A minibinder against a bacterial RraA family protein

The surface that the binder covers on this RraA family protein is made of short helical stretches, neighbouring loops and several strands. It mixes charged side chains with nonpolar ones, and the 73-residue binder meets it mainly through its second and third helices. All structures and binding effects here are predictions, not measurements, and may be mistaken.

Target sequence: MSAMEFDLLKLEEFDTPTICNALELVEPERRRFGYTVENVCCVNENTAPRVGVVFTATMRSLDYPPLSGDDLKRERLRYYEYMSGGDPDVPKICLMQDLDGREAGRGPFWGEFNTRVHRALGFRAIVTDGSVRDVTMLPDDILILARGLRPSHSLVHIVDFGGQVNVFGMVASHGDIVHADQHGAVTFPRHLAPEVAERAVEFMESEAPVLDACKQGSLTFDELSRLYMERRAIGQPSTEDQSR

Starting binder: RRFRDFRELDDYFRRGYDNDGARQYFRYFRYYAENPYYRDYDLAEIVADRLSRYSPAAAEFFRGRDVRDVFRR

The predicted pose of the binder on its target:
Amino acid sequence: MSAMEFDLLKLEEFDTPTICNALELVEPERRRFGYTVENVCCVNENTAPRVGVVFTATMRSLDYPPLSGDDLKRERLRYYEYMSGGDPDVPKICLMQDLDGREAGRGPFWGEFNTRVHRALGFRAIVTDGSVRDVTMLPDDILILARGLRPSHSLVHIVDFGGQVNVFGMVASHGDIVHADQHGAVTFPRHLAPEVAERAVEFMESEAPVLDACKQGSLTFDELSRLYMERRAIGQPSTEDQSR
Amino acid sequence: RRFRDFRELDDYFRRGYDNDGARQYFRYFRYYAENPYYRDYDLAEIVADRLSRYSPAAAEFFRGRDVRDVFRR
């Protein structure tokens, strides 16, 4: 079974920190990059993990759009056509970069209209370093990570779509995989998804003895020390990466 | 030599050649090596090393080269 046939929704069984840990076991270099490094605001009450194939866009809100009238409307329809794509059996996540730099977040693209449209187009999460509005009117089954809340859309417009974005320090392109929850998001190439799932289970199992002991109430240092040493043996990477 | 300079390597990846992992790591490499606001040569080197494990073509290109030097005139 190829990585393209792997059911990505299986990864929603894990929180995003666990996916980050799994990625480190797969490729140790990923401890240094591939995830959001700025604070994110989880705008709605939905904190369930989401995974999907990335669709990308960029926006601005401080400058007037270069198009007007019917040309602007037609360009927005090209954007929605792009966002309507993909395999209906594969979950989708939208990554949107606000290009306004230090002024990012002035005008939200994401209000009730756009959030409901993207949800209807199959999106399970939105991750943006722009802002959001209409918070009490947003659907509760889509994860929304953003810079924060703002009341006015200002001069918001889409600049481009389908390329590479940087959202909160996470660099991703159309077709990458993103996993996200209230902590932020992490990206990785799709072919890693089966191994990430396997290593996520392995990682959780390596911590379970200590965590289960903690749930019993109190823990002596001697018991912690024993369980901790067992954890190291279980949680070590495969011997291929540690051959000496 | 498959690629004589960075432009040839860039053309190779921009045309969609190689596997998914190589293409993702190449996009990361370009971002950290040449983005004027977020350039980080230490990260670019780490990314180039992993890219080289995914791509024999990139491995051959980077062998014996410092990532800082791939953009010098």
């Amino acid at each position: 079974m190829s990585a393209m046939e792997f059911d990505l929704l299986k990864l929603e069984e894990f929180d995003t920190p666990t996916i980050c840990n799994a990625l480190e076991l797969v490729e140790p270099e990923r401890r240094r990059f591939g995830y959001t490094v700025e604070n994110v605001c989880c705008v709605n009450e939905n904190t369930a993990p989401r995974v999907g194939v990335v669709f990308t866009a960029t926006m601005r809100s401080l400058d007037y759009p270069p198009l007007s009238g019917d040309d602007l409307k037609r360009e927005r329809l090209r954007y929605y056509e792009y966002m309507s794509g993909g395999d209906p059996d594969v979950p989708k996540i939208c990554l949107m970069q606000d290009l306004d730099g230090r002024e990012a977040g002035r005008g939200p693209f994401w209000g009730e209209f756009n959030t409901r449209v993207h949800r209807a187009l199959g999106f399970r999460a939105i991750v943006t370093d722009g802002s959001v509005r209409d918070v009490t009117m947003l659907p509760d089954d889509i994860l929304i990570l953003a810079r924060g809340l703002r009341p006015s859309h200002s001069l918001v417009h889409i600049v481009d779509f389908g390329g590479q974005v940087n959202v909160f320090g996470m660099v991703a392109s159309h077709g990458d995989i993103v996993h996200a929850d209230q902590h932020g998001a992490v990206t990785f190439p799709r072919h890693l998804a089966p191994e990430v799932a396997e290593r996520a289970v392995e990682f959780m199992e390596s911590e379970a003895p200590v965590l289960d002991a903690c749930k019993q109430g109190s823990l002596t240092f001697d018991e912690l020390s024993r369980l901790y040493m067992e954890r190291r043996a279980i949680g070590q990477p495969s011997t291929e990466d540690q051959s000496r | 030599r498959r690629f004589r300079d960075f432009r040839e390597l860039d053309d190779y990846f921009r045309r969609g050649y190689d596997n998914d992992g190589a293409r993702q790591y190449f996009r990361y490499f370009r971002y950290y090596a040449e983005n004027p606001y977020y350039r980080d040569y230490d990260l670019a080197e780490i990314v180039a090393d992993r890219l080289s494990r995914y791509s024999p073509a990139a491995a051959e290109f980077f062998r014996g080269r410092d990532v800082r030097d791939v953009f010098r005139r």

Each design makes swaps in the binder and is compared with the parent sequence, the best one found up to that point.

The first design combines Tyr31Gln and Ile46Gln. In helix 2, Tyr31 hydrogen-bonds to target Asn166 and rests on Val171, while in helix 3, Ile46 lies against target Glu29 and Arg32. Predicted affinity increases, and this becomes the parent sequence. Gln31 stays on target Val171 and hydrogen-bonds to the Gly169 backbone, whereas Gln46 only grazes its neighbours. The flexible amide at 31 may suit the target's loop, though the two effects cannot be separated.

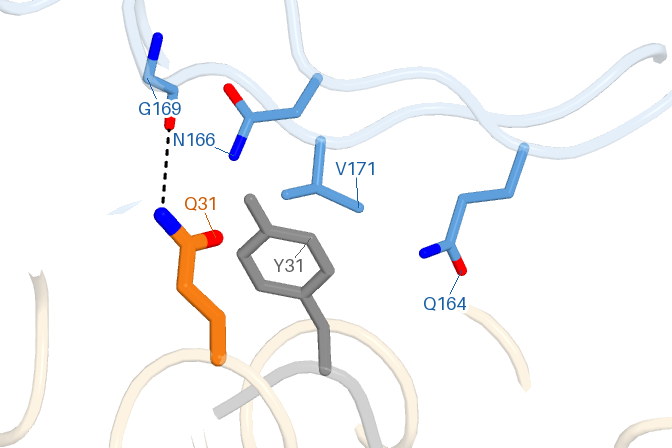
Tyr31Gln near target Asn166, Gly169 and Val171, with the old side chain gray, the new one orange and target residues blue. Here and below, any dashes link polar atoms that lie close in one sampled model; the text counts only contacts that most of the models share.

The next design pairs Leu43Ile with Gln46Ile, both in helix 3. Leu43 packs against target Arg32 and Phe33, and Gln46 makes little contact. With these swaps in place, the binder is predicted to underperform the parent sequence badly, with no reliable bound arrangement. Position 46 merely regains its starting residue, so branching near the backbone at 43 may fit poorly in this setting.

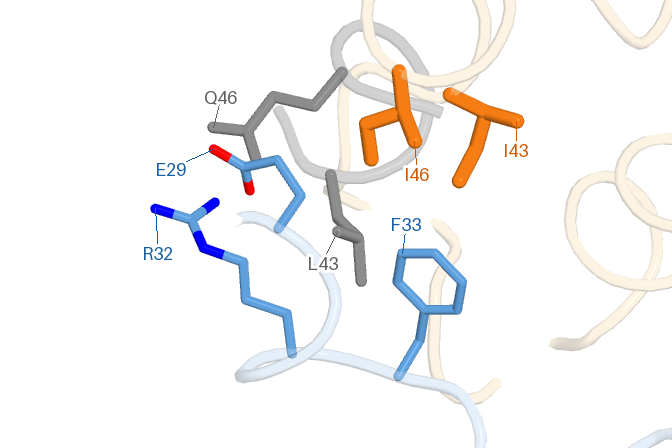
Leu43Ile and Gln46Ile beside target Glu29, Arg32 and Phe33.

Gln46Ile is then joined by Arg50Ile. Gln46 skims the surface, while Arg50 lies against target Glu27 and forms a salt bridge with Glu29. The swaps may render the binder far less potent, as the model finds no dependable placement. Removing a positive charge beside two target glutamates is a plausible cost.

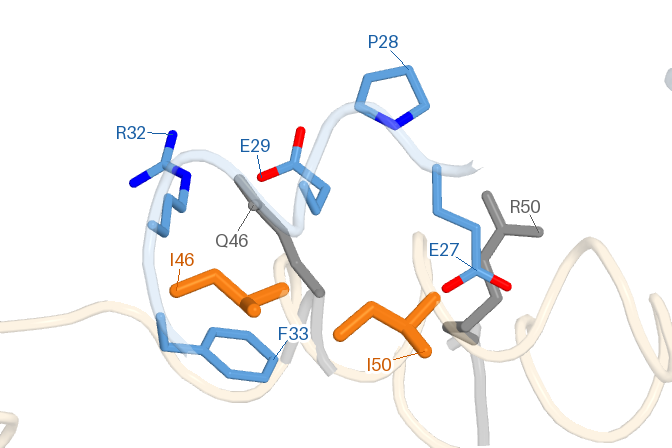
Gln46Ile and Arg50Ile near target Glu27, Glu29 and Phe33.

Another design carries Gly21Arg and Tyr28Phe in helix 2. Gly21 just reaches target Pro189 and His191. Tyr28 sits among target Phe33, Gly34, Val171 and Thr187, and hydrogen-bonds to the Val171 backbone. Following these swaps, the binder is expected to bind much less tightly, and its position is uncertain. Arginine may crowd the space at 21, but the missing hydroxyl at 28 could also contribute.

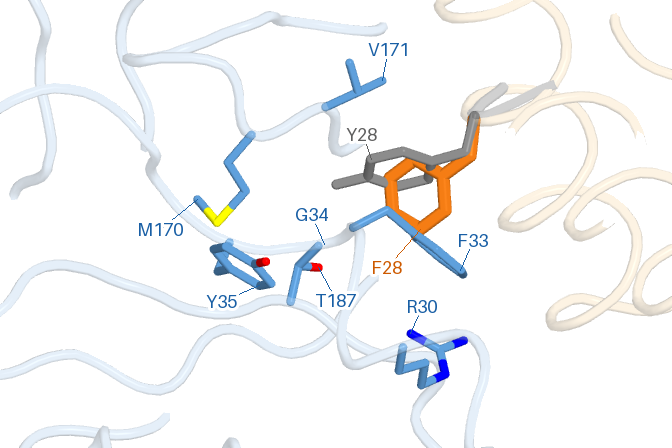
Tyr28Phe, overlaid on the parent's pose, among target Phe33, Gly34, Val171 and Thr187.

Tyr28Phe with Arg50Ile alters the residues that bond to the target's Val171 backbone and Glu29. Computed affinity falls sharply, and no convincing complex forms. Losing a polar link from each helix may be more than this parent sequence can absorb.

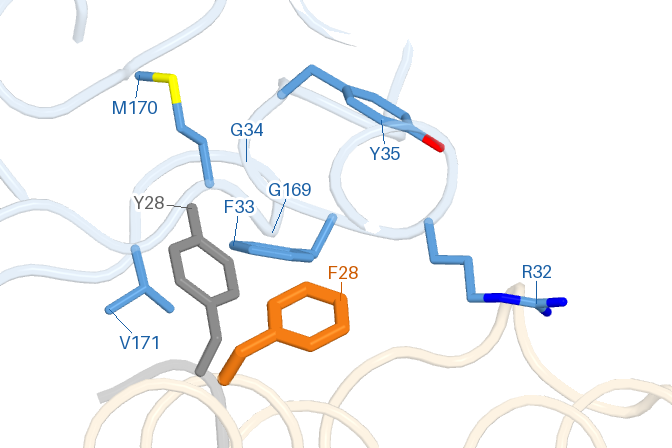
Tyr28Phe beside target Phe33, Gly34 and Val171.

Leu43Ile with Arg50Ile changes the leucine on target Arg32 and Phe33 and the arginine paired with target Glu29. This binder falls far short of the parent sequence in the prediction, without a settled position. Reshaped packing and reduced charge might together unseat helix 3.

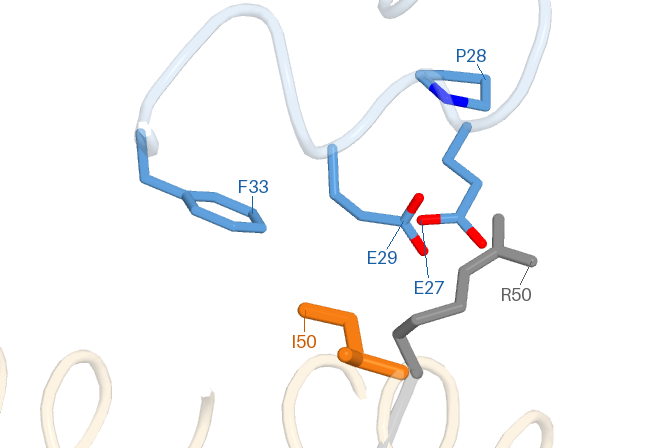
Arg50Ile, overlaid on the parent's pose, near target Glu27, Glu29 and Phe33.

A further design unites Tyr28Phe, Leu43Ile and Arg50Ile, at residues touching target Val171, Arg32 and Glu29 respectively. The combination is predicted to make the binder far less potent. No trustworthy contacts can be read, but the three swaps appear not to compensate for one another.

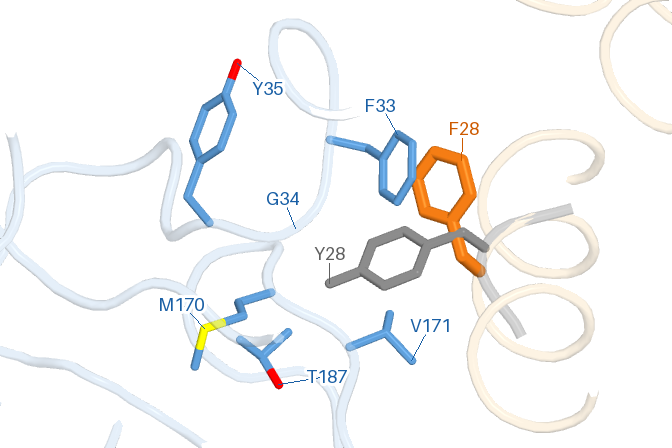
Tyr28Phe, overlaid on the parent's pose, near target Phe33, Val171 and Thr187.

Tyr25Met comes next, with Gln46Asn. In helix 2, Tyr25 hydrogen-bonds to target Glu27 and covers Arg30 and Phe33, while Gln46 remains marginal. The modelled binder holds the target much less tightly and has no clear docking position. Methionine lacks tyrosine's flat face and hydroxyl, and asparagine is a poorer helix former than glutamine, so either could matter.

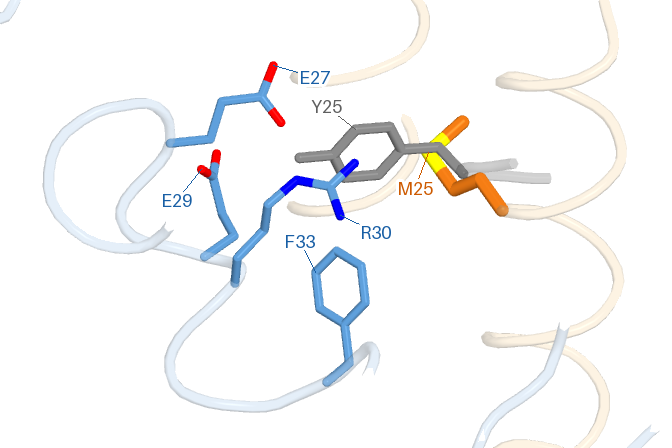
Tyr25Met, overlaid on the parent's pose, beside target Glu27, Arg30 and Phe33.

Tyr25Glu is then combined with Arg27His. Tyr25 contacts target Glu27, Arg30 and Phe33. The binder's Arg27 lies along target Gln164 and Val171, hydrogen-bonds to Ser173 and forms a salt bridge with Asp176. Predicted affinity drops steeply, leaving the placement unresolved. The new glutamate may repel target Glu27, and histidine, shorter and mostly neutral, probably cannot sustain the salt bridge.

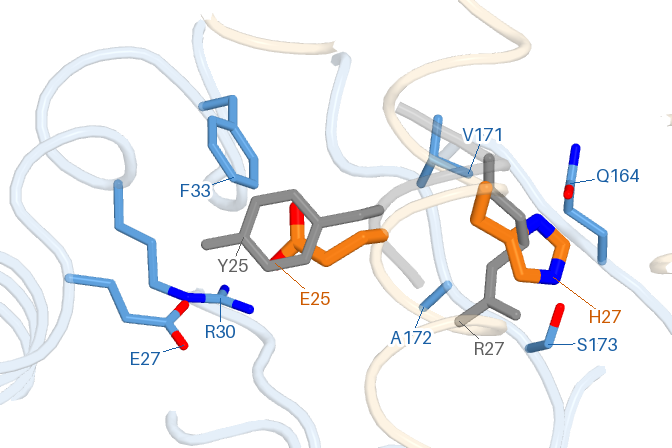
Tyr25Glu and Arg27His, overlaid on the parent's pose, near target Glu27, Phe33, Val171 and Ser173.

Tyr28Ile and Gln46Asp replace the ring lodged between target Phe33 and Val171 and the glutamine that brushes target Glu29 and Arg32. With both in place, the binder is computed to perform far worse than the parent sequence, with no credible complex. Isoleucine may not fill the ring's space, and aspartate brings negative charge close to target Glu29.

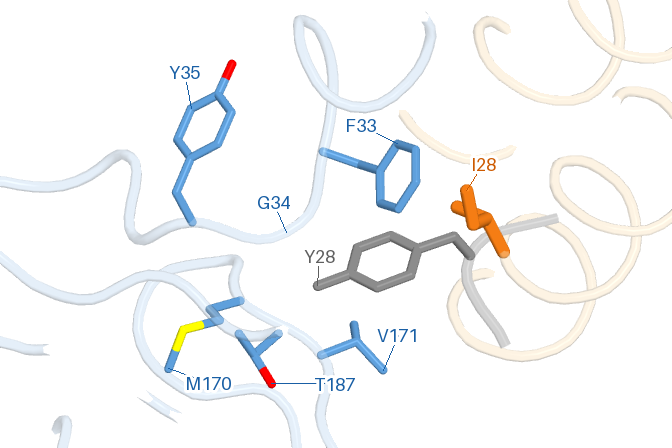
Tyr28Ile among target Phe33, Gly34, Val171 and Thr187.

The following design has Glu45Arg, Gln46Ile and Arg50Ile, all in helix 3. Glu45 has no lasting target contact, Gln46 has little, and Arg50 pairs with target Glu29. These swaps may render the binder far more potent, and on that prediction it becomes the parent sequence. Ile46 rests on target Glu29, Ile50 rests on target Glu27 and Phe33, and binder Arg53 gains a salt bridge to target Glu27. Binder Tyr25 reaches target Pro189, although it and binder Gln24 give up hydrogen bonds.

The same two isoleucines fare very poorly without Glu45Arg, so that swap makes the difference in this background. The contacts do not explain why, since Arg45 also stays clear of the target. It may offset the charge lost at 50 or steady the helix.

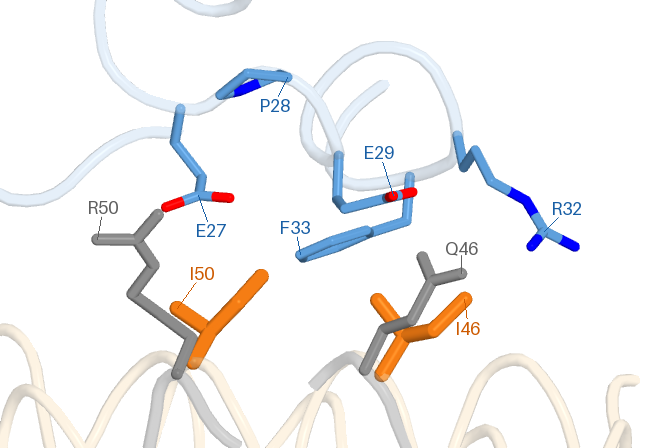
Gln46Ile and Arg50Ile near target Glu27, Glu29, Arg32 and Phe33.

Next come Tyr32Arg in helix 2 and Arg53Lys in helix 3. Tyr32 leans on target Phe33, and Arg53 pairs with target Glu27. Following these swaps, the binder is expected to bind less tightly. Lys53 keeps the salt bridge, but the new arginine hardly meets target Phe33 or Arg32, and binder Gln31 loses a hydrogen bond to target Asn166. Lost aromatic packing and a like charge near the target's Arg32 are plausible causes.

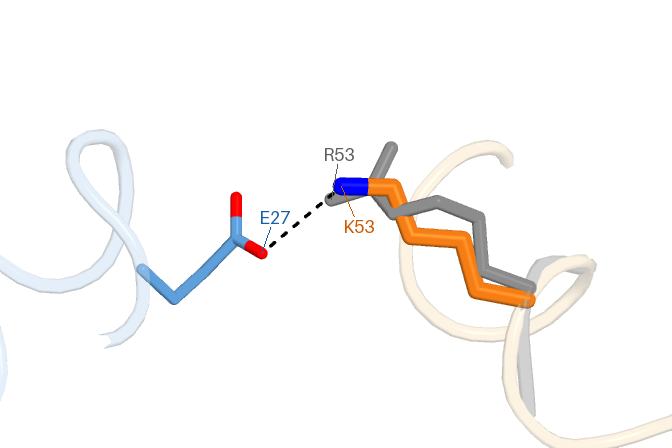
Arg53Lys beside target Glu27.

Tyr28Phe and Leu43Ile are now made together. Tyr28 touches target Phe33 and Gly34 and bonds to the Val171 backbone, while Leu43 touches target Arg32 and Phe33. Predicted affinity rises, and both swaps enter the parent sequence. Phe28 gives up the hydrogen bond but keeps the packing and adds target Thr187, and Ile43 stays on target Phe33. Binder Gln24 and Tyr54 gain hydrogen bonds to target Thr187 and His191 respectively, and Ile46 reaches target Arg32. Both swaps appear in earlier, poorly scoring designs, so their benefit probably depends on the remodelled helix 3.

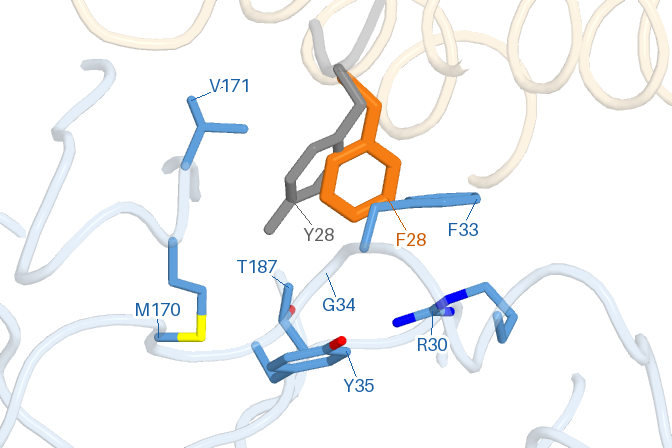
Tyr28Phe among target Phe33, Gly34, Val171 and Thr187.

Another design pairs Tyr38Phe with Ile50Ala. From a binder loop, Tyr38 hydrogen-bonds to target Glu38 and the Gly169 backbone, while Ile50 lies on target Glu27 and Phe33. So altered, the binder trails the parent sequence by a wide predicted margin and has no reliable placement. Phenylalanine lacks the bonding hydroxyl, and alanine probably leaves a gap beside target Phe33.

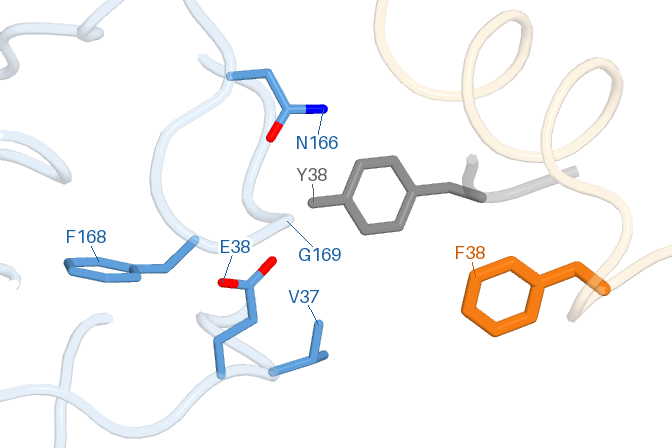
Tyr38Phe, overlaid on the parent's pose, near target Glu38 and Gly169.

Phe28Gln and Tyr54Arg replace the ring between target Phe33 and Val171 and the helix 3 tyrosine that rests on and bonds to target His191. The pair may render the binder much less potent, with the modelled complex left in doubt. Glutamine probably suits the largely nonpolar site poorly, and arginine may not reproduce the ring's fit against histidine.

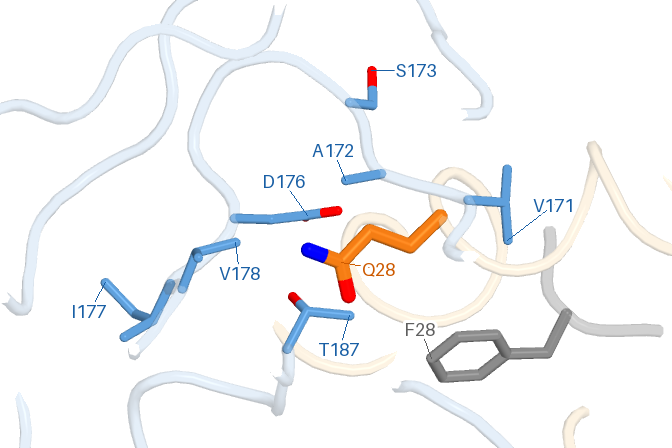
Phe28Gln, overlaid on the parent's pose, near target Val171, Asp176 and Thr187.

Tyr25Glu is also tried with Tyr54Thr. Tyr25 now covers target Arg30, Phe33 and Pro189, and Tyr54 meets target His191. Following these swaps, the binder is predicted to bind far less tightly and finds no definite position. Two broad rings give way to smaller polar groups, which likely strips away packing.

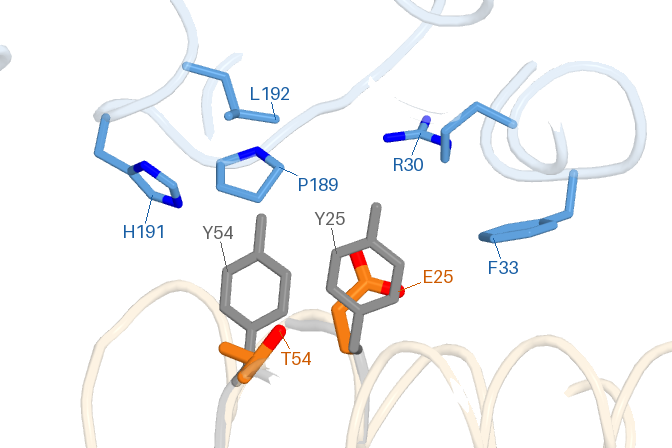
Tyr25Glu and Tyr54Thr, overlaid on the parent's pose, near target Arg30, Phe33, Pro189 and His191.

The best design overall carries Tyr28Phe, Tyr31Gln, Leu43Ile, Glu45Arg and Arg50Ile, with position 46 back at isoleucine. It is predicted to bind far better than the starting binder, through a confidently modelled interface.

Final binder: RRFRDFRELDDYFRRGYDNDGARQYFRFFRQYAENPYYRDYDIARIVADILSRYSPAAAEFFRGRDVRDVFRR

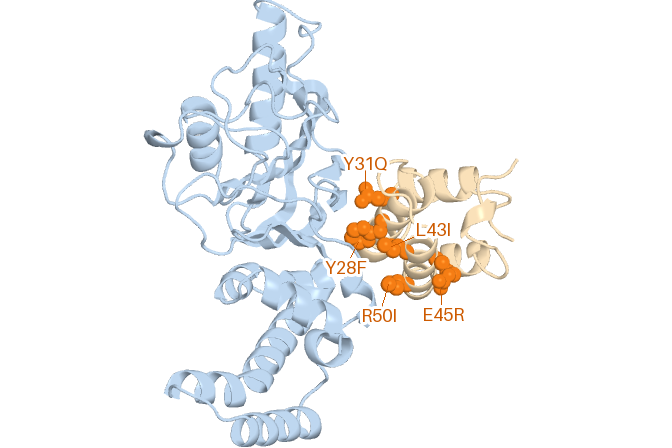
The final complex, with the target pale blue, the binder pale orange and side chains that differ from the start as orange spheres.

The predictions favor a binder that surrounds target Phe33 with aromatic rings at 25, 28 and 32 and branched nonpolar side chains at 43, 47 and 50, with Ile46 alongside. Polar partners ring this core. Binder Arg27 and Arg53 meet target Asp176 and Glu27, binder Gln24 bonds to target Thr187, and binder Gln31 bonds to target Asn166 and Gly169. Binder Tyr38 and Tyr54 bond to target Glu38 and His191.

The predictions disfavor designs that remove the rings at 25, 28, 32 or 54, shrink position 50, enlarge Gly21, or drop the charge at 27 or the hydroxyl at 38, although each of these changes comes paired with another. They also favor keeping swaps in their context: isoleucine at 50 helps only in designs that also carry Ile46 and Arg45, the latter with no steady target contact of its own.